Changes to a minibinder against sporulation protein YabP

The target was YabP, a sporulation protein from Eubacteriales. Its binding site lay along two beta strands, one near each end of the chain, and the loops beside them. All structures and outcomes here were computed rather than measured, so every statement about binding is a prediction from a modelled interface.

Target sequence: MEKTQNTMSGHKLIMDARKEARITGVEKVISFEPDLVFLITEAGKMKITGKDMHMTNLDIEKGLLDLTGKVDCICYMTDKENGTFSIKRLFK

Starting binder, 94 residues: PPPLRPANYRLILGFEDVKDEDGKDMIRITIEVYRDGERIYRKTVVVPAGSTLVLPIFEEDGIIYIPINIYDEDGNLIVPILLLLPALVPVENN

In silico complex, binder last:
Amino acid sequence: MEKTQNTMSGHKLIMDARKEARITGVEKVISFEPDLVFLITEAGKMKITGKDMHMTNLDIEKGLLDLTGKVDCICYMTDKENGTFSIKRLFK
Amino acid sequence: PPPLRPANYRLILGFEDVKDEDGKDMIRITIEVYRDGERIYRKTVVVPAGSTLVLPIFEEDGIIYIPINIYDEDGNLIVPILLLLPALVPVENN
């Protein structure tokens, strides 16, 4: 039995050698600083910390973000009551 | 039906440059998951510095799937981690 199409299958992080990363399923770039990046993604709010981070490509229509830099930490957070993406995950 | 609520998860990936015994460049990757502020998972792996991390997170049928796959420079899968987390948990005190 198939469920309603409310999945996070569009989000993917690919990080190559801590030099560059590609992120899909990006819904919004909240902020992008050389040491701190905040994104809204299909997998939730995503915080990235690091050094010398630069955005090398952004295609919001396709939900694609590319960056260079040395990533130190990636944190995904799904604990929002407003859930930027999650209103429909709590089936009404 | 029992009352359910969204679980509050944090997935934290930490990365640190290290050297192996022979001085080869490696990356120590620490993986932690917190549920409602409590750590429910912690794992550390050390991989060659040229390795690729692929993290295709998705949710299906109330389960959050977190594959954490690490490939070496030749494309071989050297770390296959898969975490499954329930998206909804019972409300304990209504």

In the starting model, the binder's second strand made backbone hydrogen bonds along the target from Asp72 to Thr78, and its fifth strand did the same from target His11 to Met15. Each round altered the best design so far, called the incumbent.

Round 1 changed isoleucine 64 to methionine in the binder's sixth strand, where it had no lasting contact with the target. Predicted binding stayed about the same, and the starting design remained the incumbent. The longer methionine only grazed target Thr78, probably too lightly to matter.

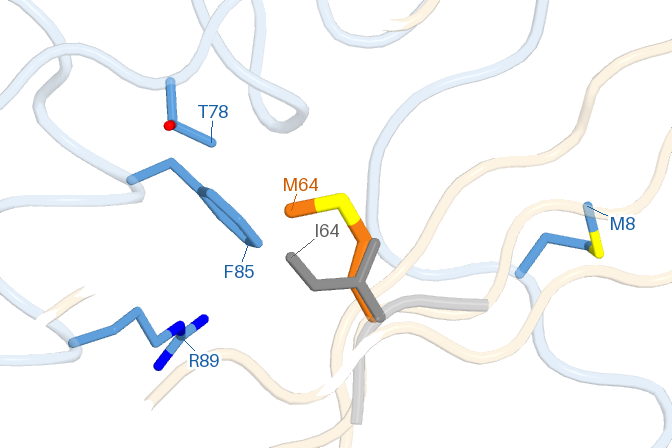
Isoleucine 64 to methionine, with the old side chain in gray, the new one in orange, and target Met8, Thr78, Phe85 and Arg89 in blue. Here and below, any dashes link polar atoms that lie close in one sampled model; the text counts only contacts that most of the models share.

In round 2, isoleucine 27 to alanine shortened a third-strand side chain that rested against target Arg18. The modelled interaction held steady, and the change was not kept. Alanine lost that contact, while binder Leu13 settled against target Ile74. Either the lost packing was worth little or the new packing offset it.

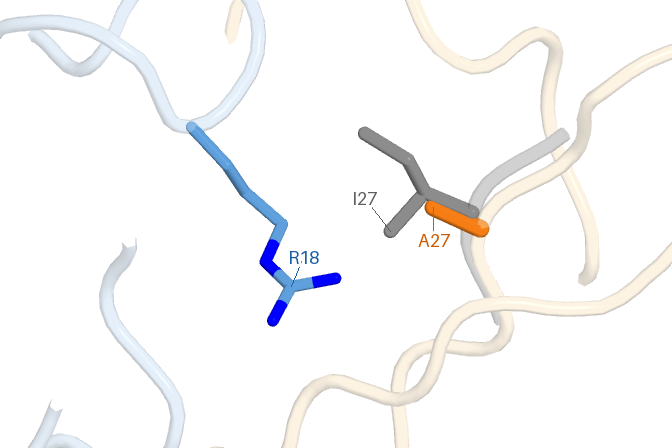
Isoleucine 27 to alanine, shown with target Arg18.

Round 3 combined leucine 53 to valine with isoleucine 57 to valine, both in the fifth strand. Leu53 had shared a backbone hydrogen bond with target Met15. Ile57 had bonded likewise to target His11 and lain against His11, Ala43 and Tyr76. The pair was predicted to weaken binding and was dropped. The variant could not be placed reliably on the target, so its contacts were unknown. Smaller side chains may have supported the strand less well, but neither change could be blamed alone.

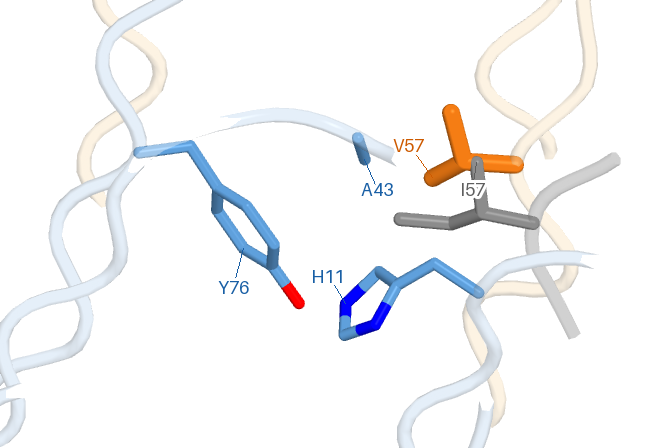
Isoleucine 57 to valine, with target His11, Ala43 and Tyr76.

Round 4 paired leucine 13 to valine with glutamate 59 to aspartate. Leu13, in the second strand, had a backbone hydrogen bond to target Ile74, and Glu59, in the fifth, brushed target Thr7. The modelled interaction got weaker, and the incumbent stood. Again no dependable arrangement of the complex emerged, leaving both the cause and the share of each change unresolved.

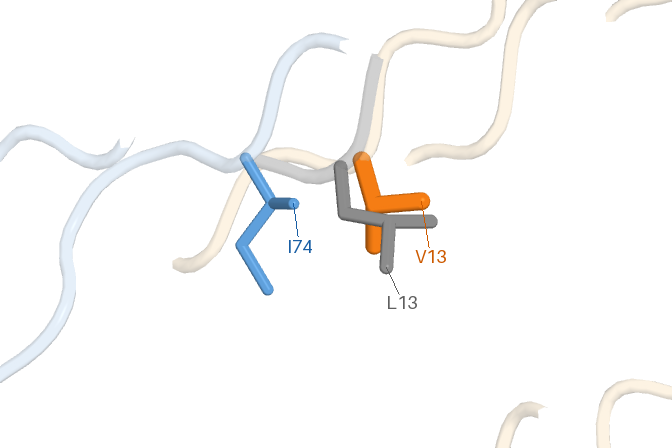
Leucine 13 to valine, shown with target Ile74.

Round 5 changed asparagine 8 to glutamate and proline 56 to glutamate. Asn8 sat in a loop against target Asp79, and Pro56 lay in the fifth strand against target Lys12. Together they were predicted to strengthen binding greatly, and this design became the incumbent. Glu8 now lay against target Lys80, while Glu56 stayed with Lys12. Each acid thus had a lysine beside it, suggesting favorable electrostatics, although no salt bridge was seen. Replacing proline also restored a backbone NH and may have made the strand more regular. Neither change was tried alone, so the credit belonged to the pair.

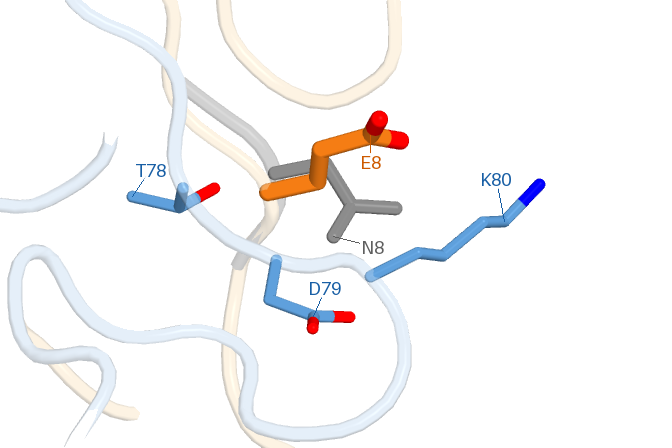
Asparagine 8 to glutamate, with target Thr78, Asp79 and Lys80.

Round 6 tried phenylalanine 15 to valine in the second strand. The phenylalanine had nestled among target Met15, Arg18, Val71, Asp72 and Ile74, with a backbone hydrogen bond to Asp72. The modelled interaction became far weaker, and the change was discarded. Valine kept that bond, still touched Met15 and Arg18, and added a backbone hydrogen bond to Arg18. However, it lost the packing with Val71, Asp72 and Ile74, and binder Ile27 came away from Arg18. It was probably too small to span both target strands as the ring had.

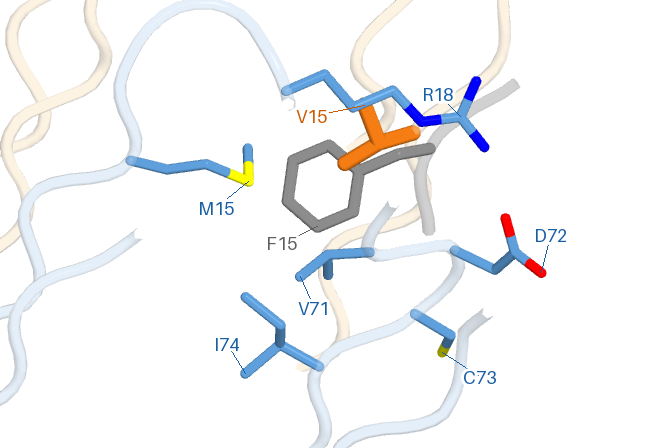
Phenylalanine 15 to valine, among target Met15, Arg18, Val71, Asp72, Cys73 and Ile74.

In round 7, glutamate 16 to arginine reversed the charge of a second-strand residue that only skimmed target Arg18. This was predicted to boost binding, and it was carried forward. Arg16 made the same faint contact. The contacts did not explain the gain, especially since a positive charge now sat near another.

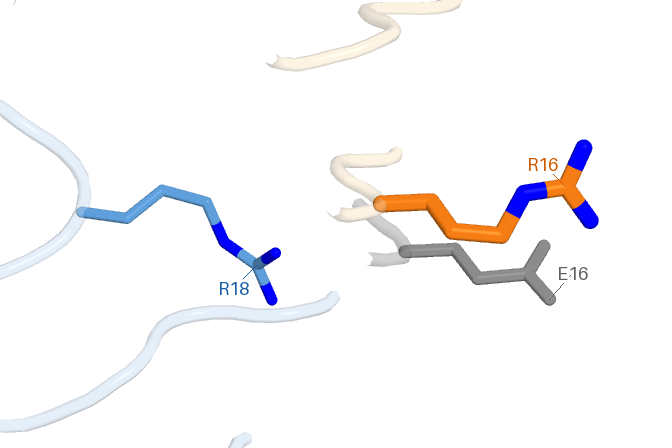
Glutamate 16 to arginine, shown with target Arg18.

Round 8 changed glutamate 60 to lysine, at a fifth-strand position with no persistent target contact. Predicted binding was essentially unaltered, so Glu60 stayed. Lysine found no partner either, which probably explained why the charge mattered so little.

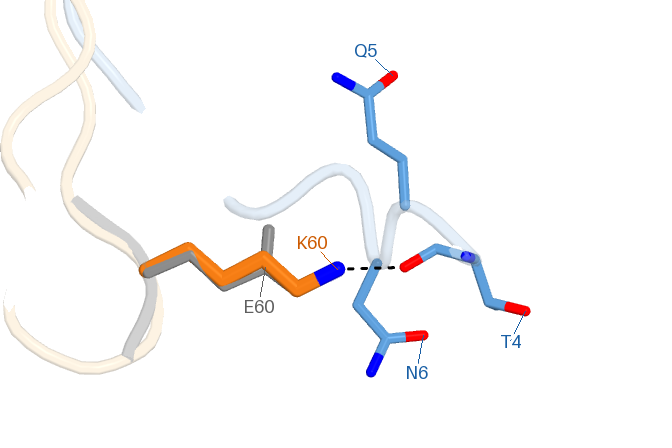
Glutamate 60 to lysine, with the old binder overlaid on the new pose and target Thr4, Gln5 and Asn6 drawn.

Round 9 tried proline 1 to serine at the binder's amino terminus, which did not engage the target. The modelled interaction was about as strong as before, and the incumbent stood. Serine also stayed clear of the target, apparently too distant to have an effect.

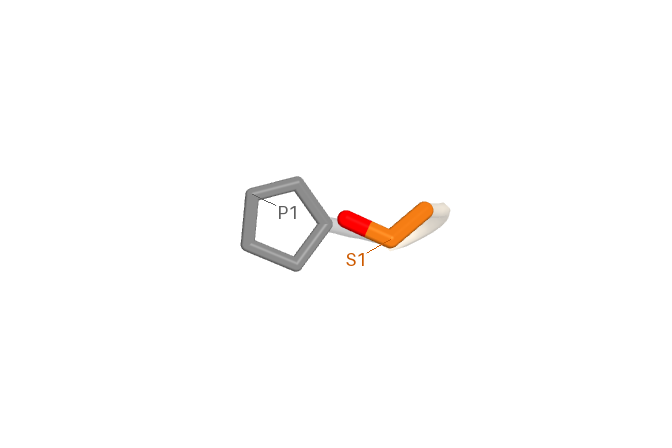
Proline 1 to serine, with the old binder overlaid on the new pose and no target residue near enough to draw.

In round 10, alanine 87 to glutamate put a charge on a loop residue that lacked any regular target contact. It was predicted neither to strengthen nor to weaken binding appreciably, and was set aside. Glu87 just reached target Leu90, whose nonpolar side chain presumably offered a carboxylate little.

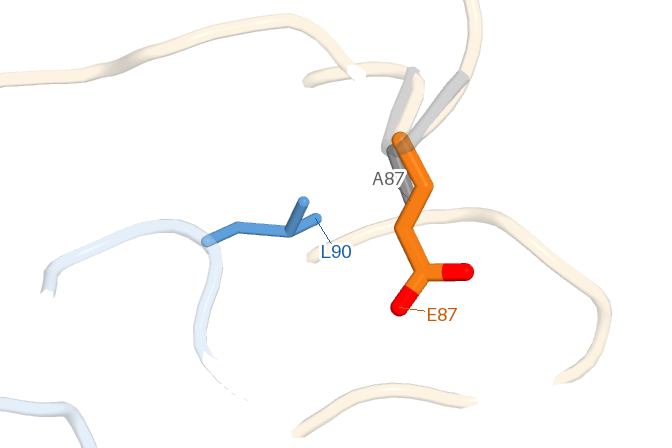
Alanine 87 to glutamate, with the old binder overlaid on the new pose and target Leu90 drawn.

Round 11 changed arginine 10 to glutamate in the second strand, where the arginine lay across target Cys75 and Met77. The modelled interaction got stronger, and Glu10 joined the incumbent. It touched only Met77, and binder Tyr9 lost a hydrogen bond to target Thr78 while keeping its backbone pairing there. These losses did not account for the improvement. A better charge match with basic target residues such as Lys80 was one possibility.

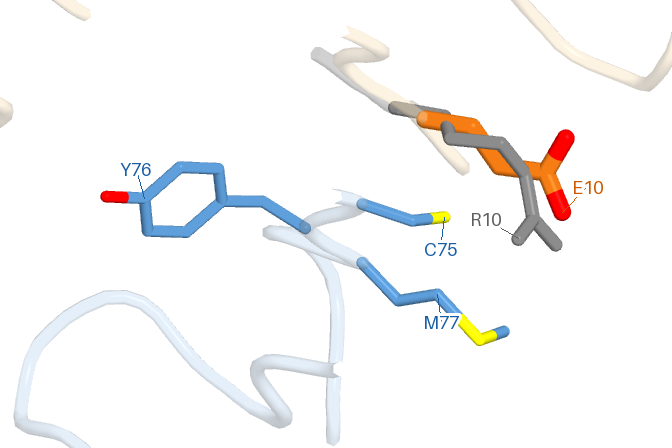
Arginine 10 to glutamate, with target Cys75, Tyr76 and Met77.

Round 12 tried valine 54 to isoleucine, enlarging a fifth-strand residue that leaned on target Ile14. Predicted binding hardly moved, and valine was retained. Isoleucine met the same partner, so its extra carbon seemed to add no useful packing.

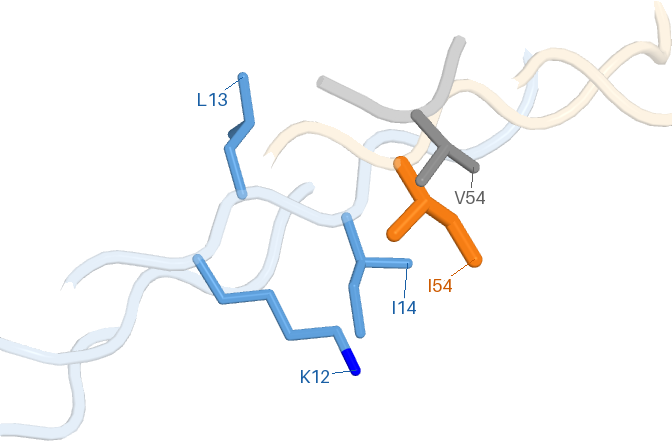
Valine 54 to isoleucine, with target Lys12, Leu13 and Ile14.

In round 13, arginine 16 to glutamate restored the starting residue at a position in slight contact with target Arg18. The modelled interaction was little changed, and the incumbent kept Arg16. Glutamate touched Arg18 just as lightly. This cast doubt on the lesson of round 7: the advantage of arginine may have been marginal, or may have depended on the sequence before Glu10 was added.

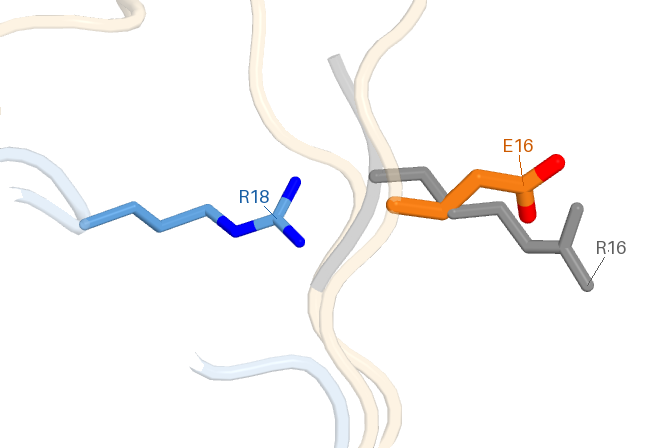
Arginine 16 to glutamate, shown with target Arg18.

Round 14 changed isoleucine 12 to tyrosine in the second strand, where it had rested on target Cys75. No real shift in binding was predicted, and the change was left out. Tyrosine lay against target Cys73 instead, and binder Leu13 gained packing with target Ile74. This looked like an even trade along the same target strand.

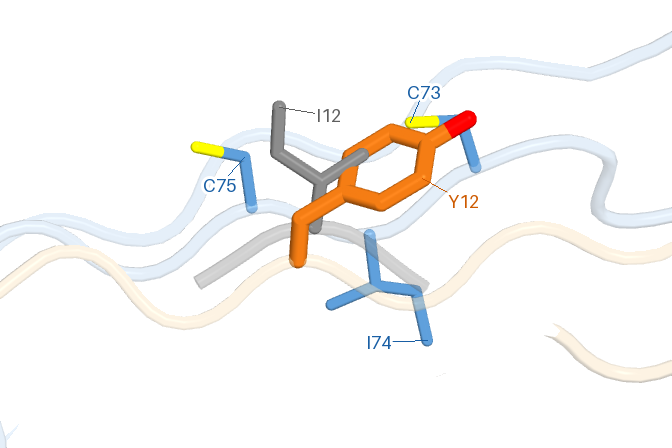
Isoleucine 12 to tyrosine, with target Cys73, Ile74 and Cys75.

In round 15, phenylalanine 15 to tyrosine added a hydroxyl to the ring lodged among target Met15, Arg18, Val71, Asp72 and Ile74. It was predicted to diminish binding sharply, so phenylalanine stayed. Tyrosine kept all those neighbors and the backbone bond to Asp72, and binder Leu13 gained packing with Ile74, so the contacts alone did not explain the loss. The hydroxyl may have been crowded, or buried without a hydrogen-bond partner. Taken with the valine result, this suggested a pocket selective for both size and nonpolar character.

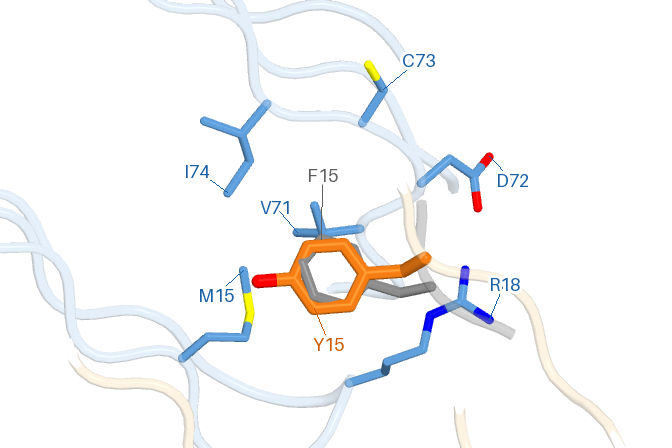
Phenylalanine 15 to tyrosine, among target Met15, Arg18, Val71, Asp72, Cys73 and Ile74.

Round 16 combined alanine 7 to isoleucine with valine 54 to glutamate. Ala7, in a loop, had no settled contact, while Val54 touched target Ile14. The modelled interaction remained level, and neither change was adopted. Ile7 brushed target Gly83 and Thr84, and Glu54 still lay against Ile14. Position 54 appeared tolerant, perhaps because it was partly exposed, although opposing effects of the two changes could not be excluded.

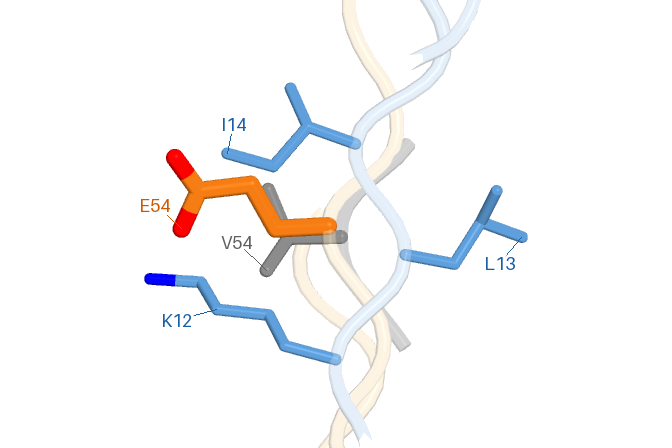
Valine 54 to glutamate, with target Lys12, Leu13 and Ile14.

Round 17 changed isoleucine 57 to threonine, where the fifth strand met target His11, Ala43 and Tyr76. Binding was predicted to weaken, and the incumbent stood. Threonine kept the backbone bond to His11 and the contact with Ala43 but lost the packing against His11 and Tyr76. Binder Leu13 gained packing with target Ile74, apparently without making up the difference. A smaller, more polar side chain probably filled this patch poorly, and a need for bulk would also fit the valine in round 3.

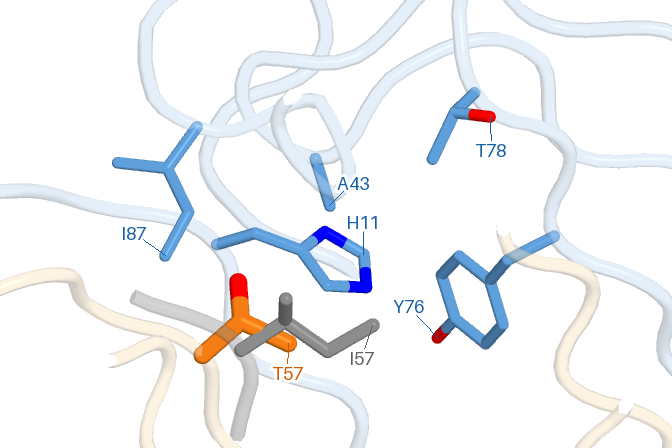
Isoleucine 57 to threonine, with target His11, Ala43, Tyr76, Thr78 and Ile87.

Round 18 tried isoleucine 64 to threonine at the sixth-strand position that had no stable target contact. Predicted binding was much the same, and isoleucine was kept. Threonine came to rest against target Phe85 but, as with methionine earlier, a new contact here seemed to be worth little.

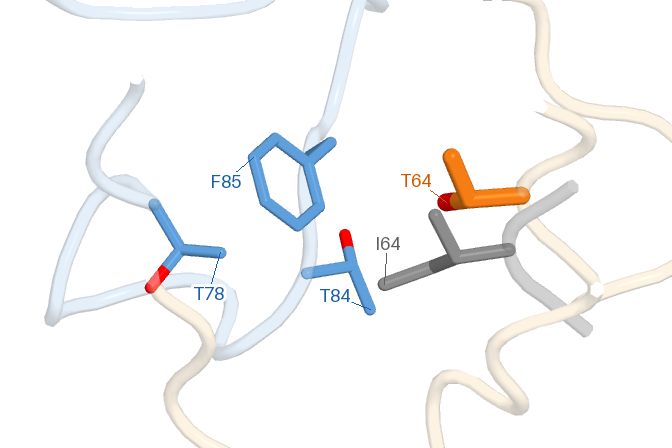
Isoleucine 64 to threonine, with target Thr78, Thr84 and Phe85.

The best design overall was the incumbent from round 11. It carried asparagine 8 to glutamate, arginine 10 to glutamate, glutamate 16 to arginine and proline 56 to glutamate. Its interface was modelled with confidence, and it was predicted to bind far more strongly than the starting design.

Final binder: PPPLRPAEYELILGFRDVKDEDGKDMIRITIEVYRDGERIYRKTVVVPAGSTLVLEIFEEDGIIYIPINIYDEDGNLIVPILLLLPALVPVENN

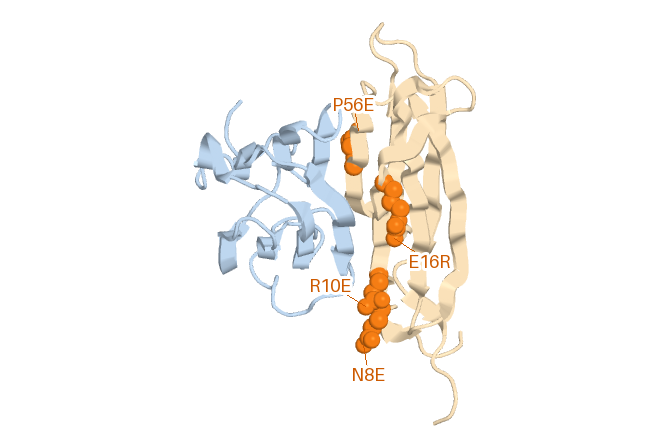
The whole final complex, with the target in pale blue, the binder in pale orange, and side chains that differ from the start as orange spheres.

The predictions favored a binder that paired its backbone with both target strands. Binder Tyr9, Leu11, Leu13 and Phe15 bonded to target Thr78, Tyr76, Ile74 and Asp72, while binder Ser51, Leu53, Leu55 and Ile57 bonded to target Ala17, Met15, Leu13 and His11. The clearest side-chain preferences were phenylalanine at position 15 and a bulky nonpolar residue, isoleucine, at 57, which joined Leu11 and Leu55 around target Tyr76. Binder Asp17 formed salt bridges with target Arg18 and Lys70, and binder Thr52 hydrogen-bonded to target Asp16, though neither position was varied.

Around that core, the predictions favored glutamates at binder positions 8 and 56 together, beside target lysines, and glutamate at 10, with less certain support for arginine at 16. The changes tried at 1, 7, 12, 27, 54, 60, 64 and 87 made little difference. The predictions argued against shrinking Phe15 or giving it a hydroxyl, against threonine at 57, and against the paired shortenings at 53 and 57 or at 13 and 59.